# A nanobody against a helical face of Major surface protein 3

The site on Major surface protein 3, from Burkholderiaceae, posed a problem of mixed chemistry. Its helices presented glycines and alanines, which offer little side chain to grip, among greasy leucines and charged residues that are costly to strip of water. A nanobody had to fit the nonpolar surface while satisfying the polar groups around it.

Target sequence: MTSDDTQKQDAQKPGAGSSQPDLESLNAALSHVDEGVKSGKIAAGAAKGLVFSLVETLGALVGDPDLPQHARSGYEGLLEAARELRAKLEH

Starting nanobody: QLQLVESGGGLVQAGGSMRLSCAASGSPGVDYWGWHRQAPGKQRELVAAITLSIEKYDDSVKGRFTISRDNTKNTVYLQMNSLKVEDTAVYYCARTDFRDGGTRTYWGQGTQVTVSS

In silico complex, binder last:
């Protein structure tokens, strides 16, 4: 639970007024897109858009000077994986 | 605690085939898997890697080795065809997880592959 209770029932909060995607959520989203393309559940055009958005989001997080130093290699690794998937989908 | 279990090594004649397996405990996700090898008197070297559905290979094994992943079993494989005596080595599975605290790499104990002429 959080220090601030519910004007609405969402699970935001690490802190008031801040909602950032964490690495685990971005990891899951990228994995989901890859599996969806493999299974035919996600069309290639939609997958390109989703991966493009993930690359932009990850790039912004890695470029943020406020990102903790100990976390950077995890976000950088996932960004590289997203860029490679984007390149594969453009093939 | 992540555990990697390797299997499939042994003795094989040159020109033959062999498949290595590496099964992991834990949840699947975007992970970097690698097969490495270390021949006697040499440094450990990356042989093949897979992230998502993207495969990469050292030039010495392209066209002969294939890395693959079974997401339902959280397992990666290395199919080795057209084996040569110079492929003789201990083969190690490695997995790198991307986490909020950074990255962490886990190693298997290794499996011997011996290719006789």
């Amino acid at each position: 639970m959080t220090s601030d209770d519910t004007q609405k029932q969402d699970a935001q909060k690490p802190g008031a007024g801040s909602s950032q995607p964490d690495l685990e959520s971005l990891n899951a989203a990228l994995s989901h897109v890859d599996e969806g393309v493999k299974s035919g559940k996600i069309a290639a055009g939609a997958a390109k858009g989703l991966v493009f958005s993930l690359v932009e989001t990850l790039g912004a997080l890695v470029g943020d000077p406020d990102l903790p130093q100990h976390a950077r290699s995890g976000y950088e690794g996932l960004l590289e994986a997203a860029r490679e998937l984007r390149a594969k989908l453009e093939h | 605690q992540l555990q990697l279990v390797e299997s499939g090594g042994g003795l094989v004649q040159a020109g033959g085939s062999m498949r290595l397996s590496c099964a992991a405990s834990g949840s699947p996700g975007v992970d970097y898997w690698g097969w490495h090898r270390q021949a006697p008197g040499k440094q450990r070297e990356l042989v093949a890697a897979i992230t998502l559905s993207i495969e990469k290979y050292d030039d010495s094994v392209k066209g002969r080795f294939t890395i693959s992943r079974d997401n339902t079993k959280n397992t990666v494989y290395l199919q080795m065809n057209s084996l040569k005596v110079e492929d003789t080595a201990v083969y190690y599975c490695a997995r790198t997880d991307f986490r909020d605290g950074g990255t962490r790499t886990y190693w298997g104990q290794g499996t011997q592959v011996t290719v006789s002429s």

All structures and binding effects here were computed, and experiments might show something different. Numbering is sequential along each chain and follows no antibody scheme. Each variant was made from, and compared with, the working design, meaning the best one so far.

## T103S

The T103S variant was predicted to bind better and became the working design. In the binder's CDR3 loop, Ser103 kept threonine's packing and backbone hydrogen bond with target Ser73, while framework Asn71 lost a hydrogen bond to target Glu35. These contacts did not explain the gain.

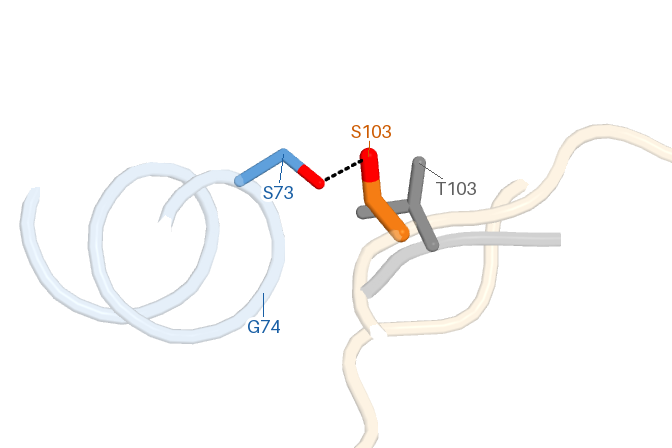
T103S beside target Ser73 and Gly74, with the old side chain gray, the new one orange and target residues blue. Here and below, any dashes link polar atoms that lie close in one sampled model; some don't hold up in repeat predictions, and the text doesn't count them.

## F98Q

Predicted affinity fell sharply with F98Q. Phe98, in CDR3, had lain against target Gly74, Gly77 and Leu78, and the variant could not be placed reliably. Glycines leave a flat patch on a helix, which a ring probably covered better than a flexible, polar amide could.

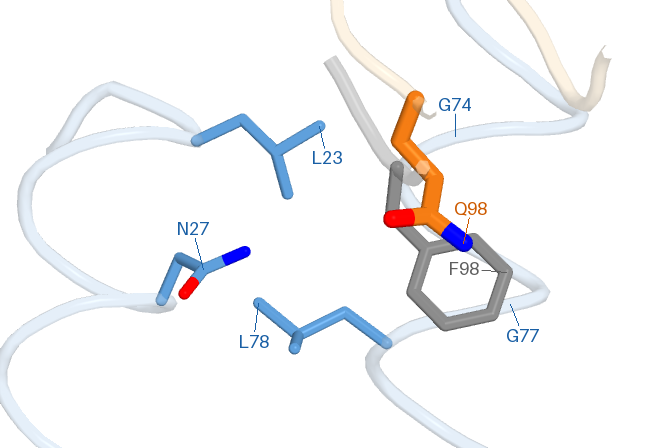
F98Q laid onto the earlier design's pose, near target Gly74, Gly77 and Leu78.

## F98Y

Against the working design, F98Y left predicted binding about unchanged. Tyrosine still covered target Gly74 and Gly77, though not Leu78, suggesting that the aromatic ring was what mattered. Phenylalanine stayed.

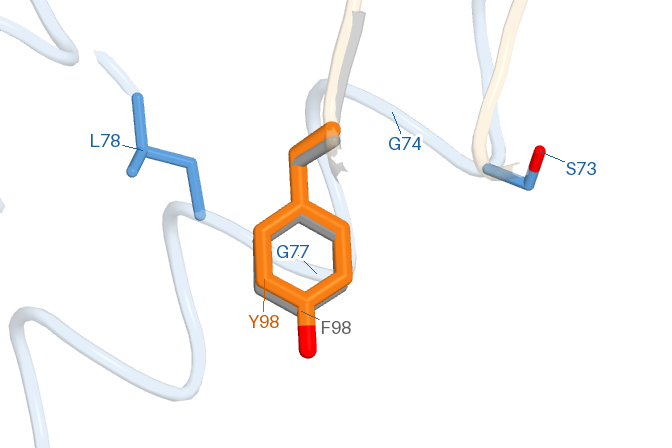
F98Y with target Ser73, Gly74, Gly77 and Leu78.

## Y32R and R99G

This pair gave better modelled binding and was carried forward. In CDR1, Tyr32 had made no steady contact, whereas Arg32 grazed the oppositely charged target Glu84. In CDR3, Gly99 brushed target Leu23 and Gly74 as arginine had, and Ala71 too. Binder Ser53 gained a backbone hydrogen bond to target Asp34, and binder Asp100 lost its bond to the Leu23 backbone. Neither edit could be credited alone.

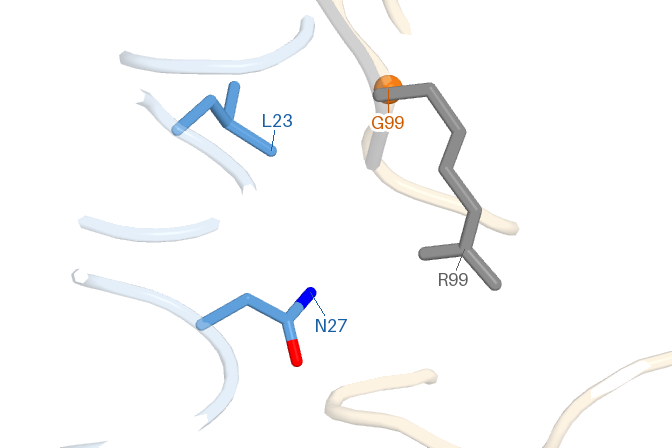
R99G near target Leu23 and Asn27.

## L52M

Computed affinity held about level with L52M, so leucine stayed. This CDR2 residue had rested on target Leu30, Asp34 and Leu85, and the similarly nonpolar methionine kept those contacts and added Ala81. Next door, binder Ser53 traded its backbone hydrogen bond to target Asp34 for a bond to Lys88.

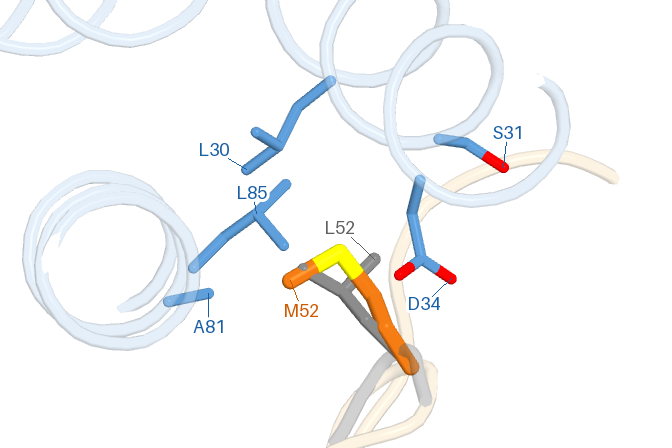
L52M among target Leu30, Asp34, Ala81 and Leu85.

## S103Y

Compared with the working design, S103Y was predicted to make a far poorer binder. Ser103 had sat against target Ser73, hydrogen bonding through both backbone and side chain, and with tyrosine no dependable pose emerged. The ring was probably too bulky for so close an approach.

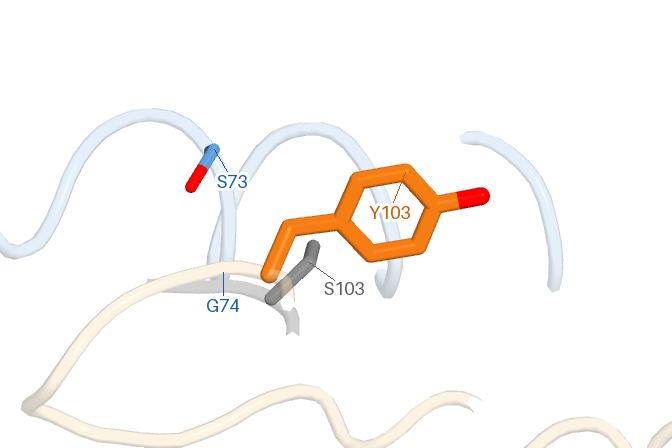
S103Y beside target Ser73 and Gly74.

## G29A and L52F

With G29A and L52F, the nanobody was expected to bind about the same, and neither was kept. In CDR1, Ala29 lost glycine's glancing contact with target Asn27. Phe52 retained target Leu30 and Asp34 and exchanged Leu85 for Ser31 and Ala81, so there appeared to be room for a larger hydrophobic group.

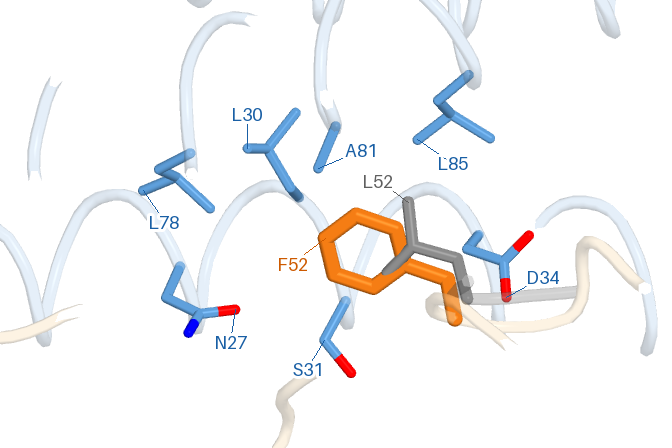
L52F with target Leu30, Ser31, Asp34, Ala81 and Leu85.

## T51H and G101R

Predicted affinity decreased with this pair. His51, in CDR2, leaned on target Ala81 just as threonine had, while Arg101, in CDR3, skimmed target Ala71 as well as the His70 that glycine had grazed. Such small contact changes identified neither the cause nor the edit responsible.

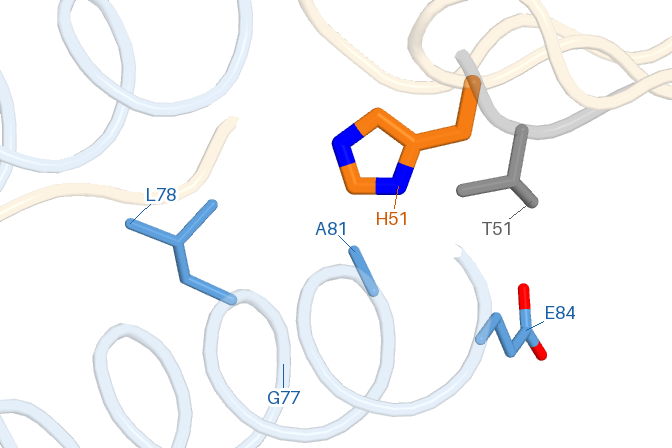
T51H near target Gly77, Leu78, Ala81 and Glu84.

## D31S

Set against the working design, D31S made a better predicted binder and was adopted. Neither residue at this CDR1 position held a steady target contact. Removing a negative charge may have eased longer-range repulsion from the acidic target, but the contacts offered no explanation.

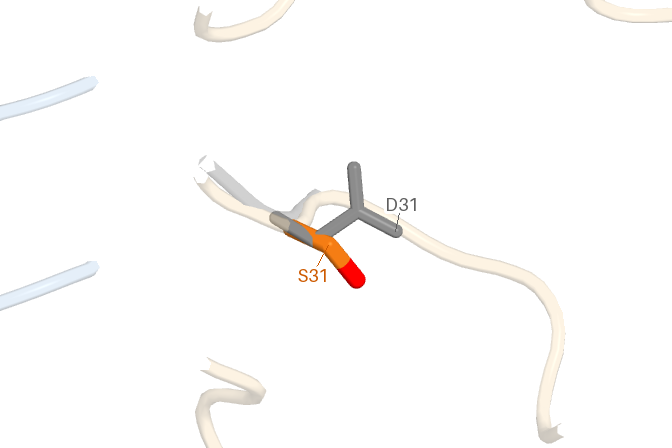
D31S, with no target residue close enough to be drawn.

## S103P

The S103P variant was modelled as binding far worse, with no trustworthy placement. Proline has neither a hydroxyl nor a backbone NH, and it restricts the loop's shape, so it probably could not reproduce serine's hydrogen bonds to target Ser73.

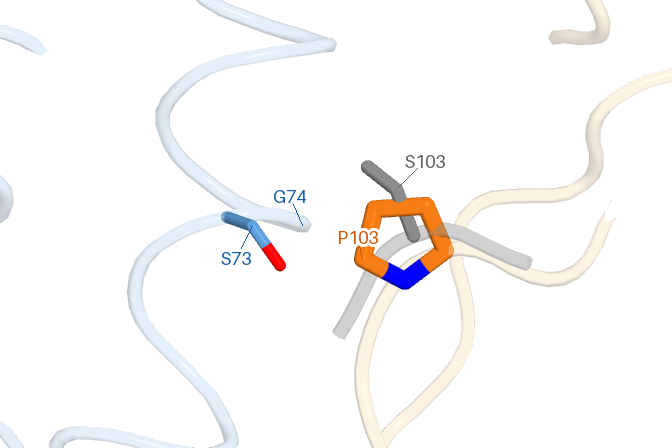
S103P next to target Ser73 and Gly74.

## G29Q

Expected affinity was roughly maintained with G29Q, and glycine stayed. The longer side chain still only brushed target Asn27. Elsewhere, binder Asp100 regained its hydrogen bond to the target's Leu23 backbone but approached the like-charged Asp22, effects that may have cancelled.

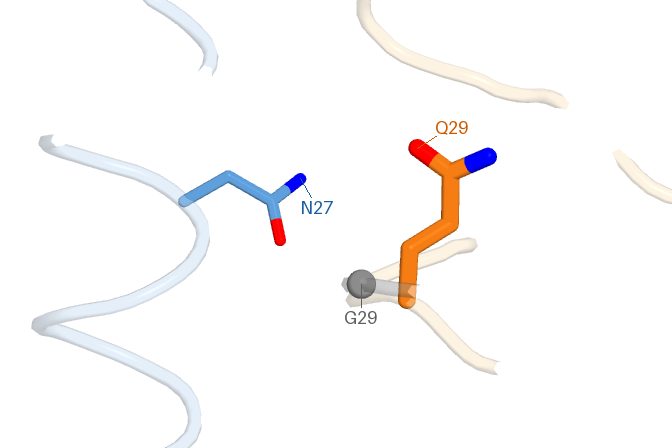
G29Q beside target Asn27.

## T51N, F98S and S103H

Relative to the working design, these edits were predicted to leave a much poorer binder, whose pose was uncertain. The replaced residues had contacted target Ala81, the Gly74 and Gly77 patch, and Ser73, respectively. Losing the ring and crowding position 103 were both plausible causes, but could not be separated.

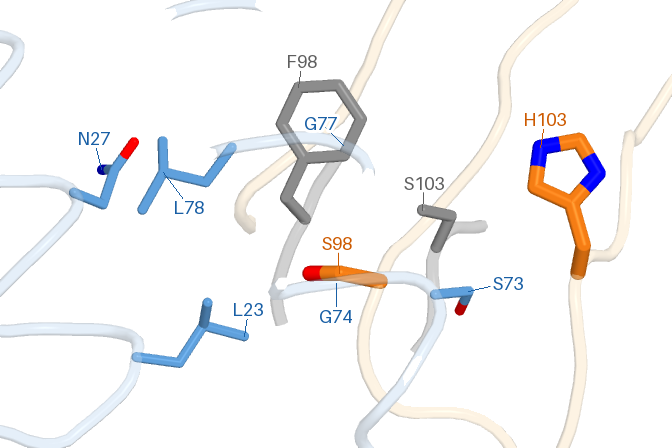
F98S and S103H with target Ser73, Gly74, Gly77 and Leu78.

## S53W and F98I

This variant was computed to bind far worse and found no convincing pose. Ser53, in CDR2, had hydrogen bonded to target Asp34 and Lys88, a polar setting that bulky tryptophan might not fit. Isoleucine kept position 98 hydrophobic but offered the target's glycines no flat face. Either edit could have been responsible.

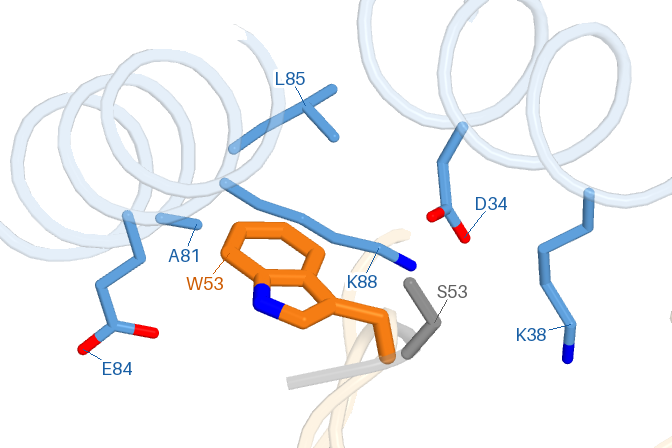
S53W among target Asp34, Lys38, Leu85 and Lys88.

## T51D, F98M and S103G

Modelled affinity dropped steeply with these edits, and the new contacts could not be assigned. Aspartate put a charge where threonine had met target Ala81, methionine removed the ring from target Gly74 and Gly77, and glycine removed the hydroxyl bonded to target Ser73. Any of these might have contributed.

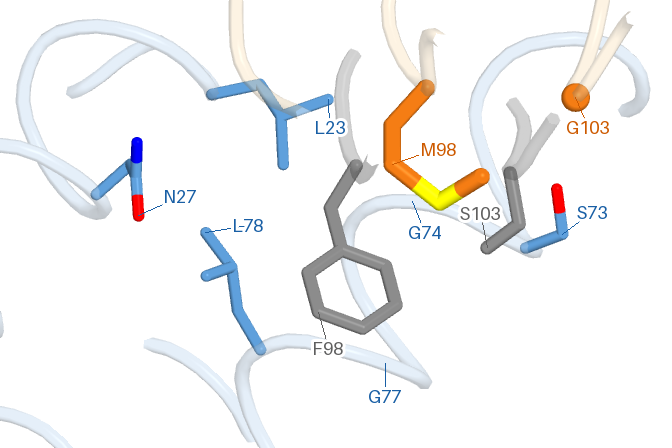
F98M and S103G near target Ser73, Gly74, Gly77 and Leu78.

## G102Y

Against the working design, G102Y gave a far poorer predicted binder. Gly102, in CDR3, had made a backbone-to-backbone hydrogen bond with target His70. Tyrosine replaced it with faint contacts around His70 and Ser73, and a salt bridge from binder Arg32 to target Glu84 also went. The loop probably needed glycine's small size or backbone freedom here.

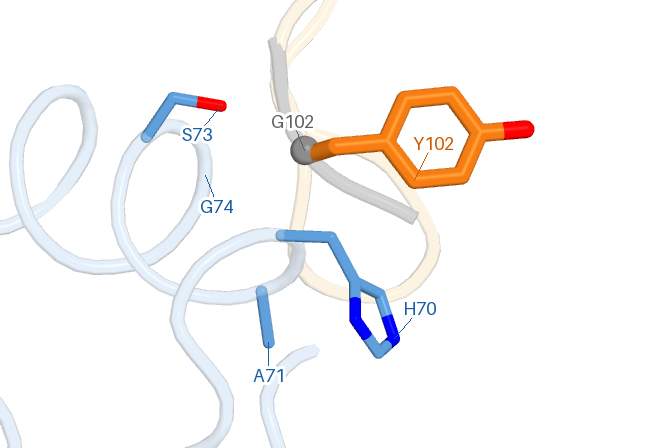
G102Y with target His70, Ala71, Ser73 and Gly74.

## I54V, D100S and G101Y

Together these edits were predicted to improve binding, and all were kept. In CDR2, the shorter Val54 stayed against target Glu84 and Lys88 but gave up Leu85. In CDR3, Ser100 and Tyr101 made only light contacts, including target His70 and Ala71, much like their predecessors. Shedding another negative charge may have helped, though no edit was tested alone.

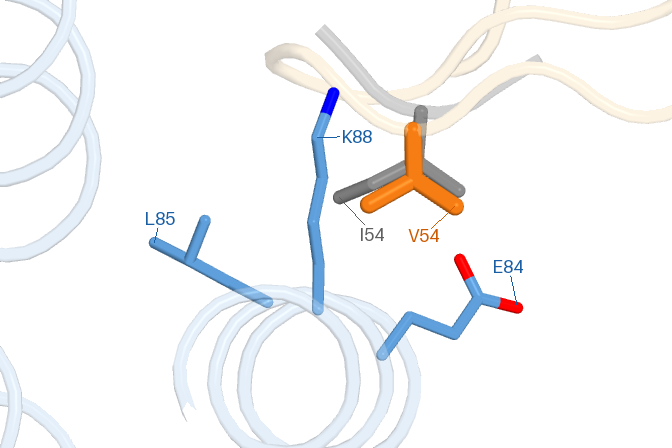
I54V beside target Glu84, Leu85 and Lys88.

## F98S, Y101G and G102R

Predicted affinity decreased greatly for this variant. Ser98 held on to target Gly77 but lost Gly74, Leu78 and a backbone hydrogen bond to Asn27. Arg102 lost the backbone bond to target His70, while position 101 remained loosely engaged. Binder Val30 also came away from target Leu30 and Ser31, suggesting that the disturbance spread beyond CDR3.

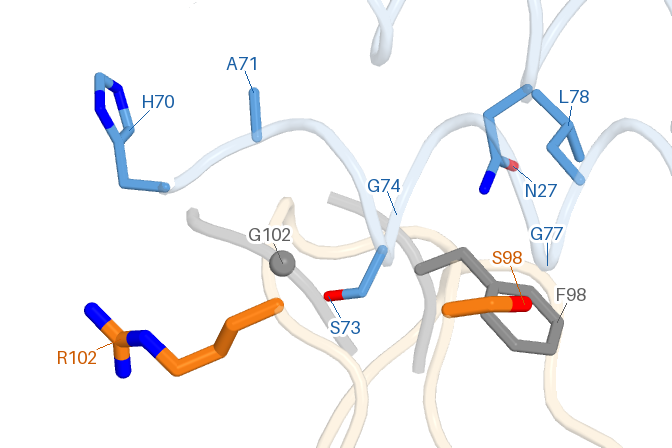
F98S and G102R with target Asn27, His70, Gly74, Gly77 and Leu78.

## T51H, L52K and Y101W

Next to the working design, this combination was expected to be a far poorer binder, and it could not be positioned with confidence. Thr51 had rested on target Ala81, and Tyr101 had only grazed target His70 and Ala71. Lysine brought a charge to where Leu52 had nestled among target Leu30, Ala81 and Leu85. That was plausibly costly despite nearby Asp34, but T51H had also appeared in an earlier losing variant.

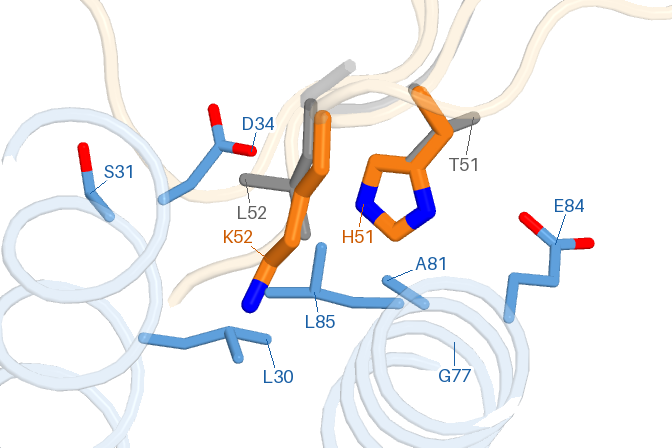
L52K and T51H laid onto the earlier design's pose, near target Leu30, Asp34, Ala81 and Leu85.

## The final design and what the target wants

The best design carried D31S, Y32R, I54V, R99G, D100S, G101Y and T103S. It was predicted to bind far better than the start, with a confidently modelled interface.

Final nanobody: QLQLVESGGGLVQAGGSMRLSCAASGSPGVSRWGWHRQAPGKQRELVAAITLSVEKYDDSVKGRFTISRDNTKNTVYLQMNSLKVEDTAVYYCARTDFGSYGSRTYWGQGTQVTVSS

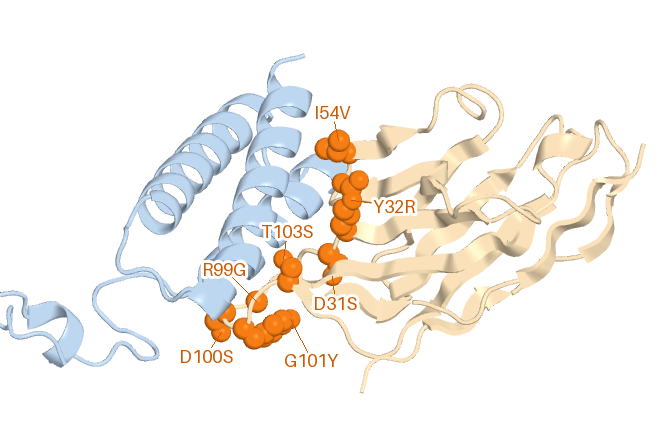
The final complex, with the target pale blue, the binder pale orange and side chains that differ from the start as orange spheres.

In the binder's CDR3, the predictions favored phenylalanine or tyrosine at 98 over target Gly74 and Gly77, glycine at 102 for the backbone bond to target His70, and serine at 103 against target Ser73.

In CDR2, they favored a hydrophobic residue at 52 near target Leu30, with leucine sufficient. Around it, binder Thr51 met target Ala81, the small, polar Ser53 bonded to target Asp34 and Lys88, and Val54 lay along target Glu84 and Lys88. Other contacts came from positions never varied: binder Val30 sat against target Asn27, Leu30, Ser31 and Leu78, binder Lys56 and Arg69 formed salt bridges with target Glu84 and Asp34, respectively, and binder Asn71 hydrogen bonded to target Glu35.

At the periphery, the predictions preferred serine to aspartate at binder position 31, and possibly at 100. They argued most clearly against losing the ring at 98, adding bulk at 102 or 103, and placing proline at 103. Histidine at 51, lysine at 52 and tryptophan at 53 also looked unfavorable, although each was seen only alongside other edits.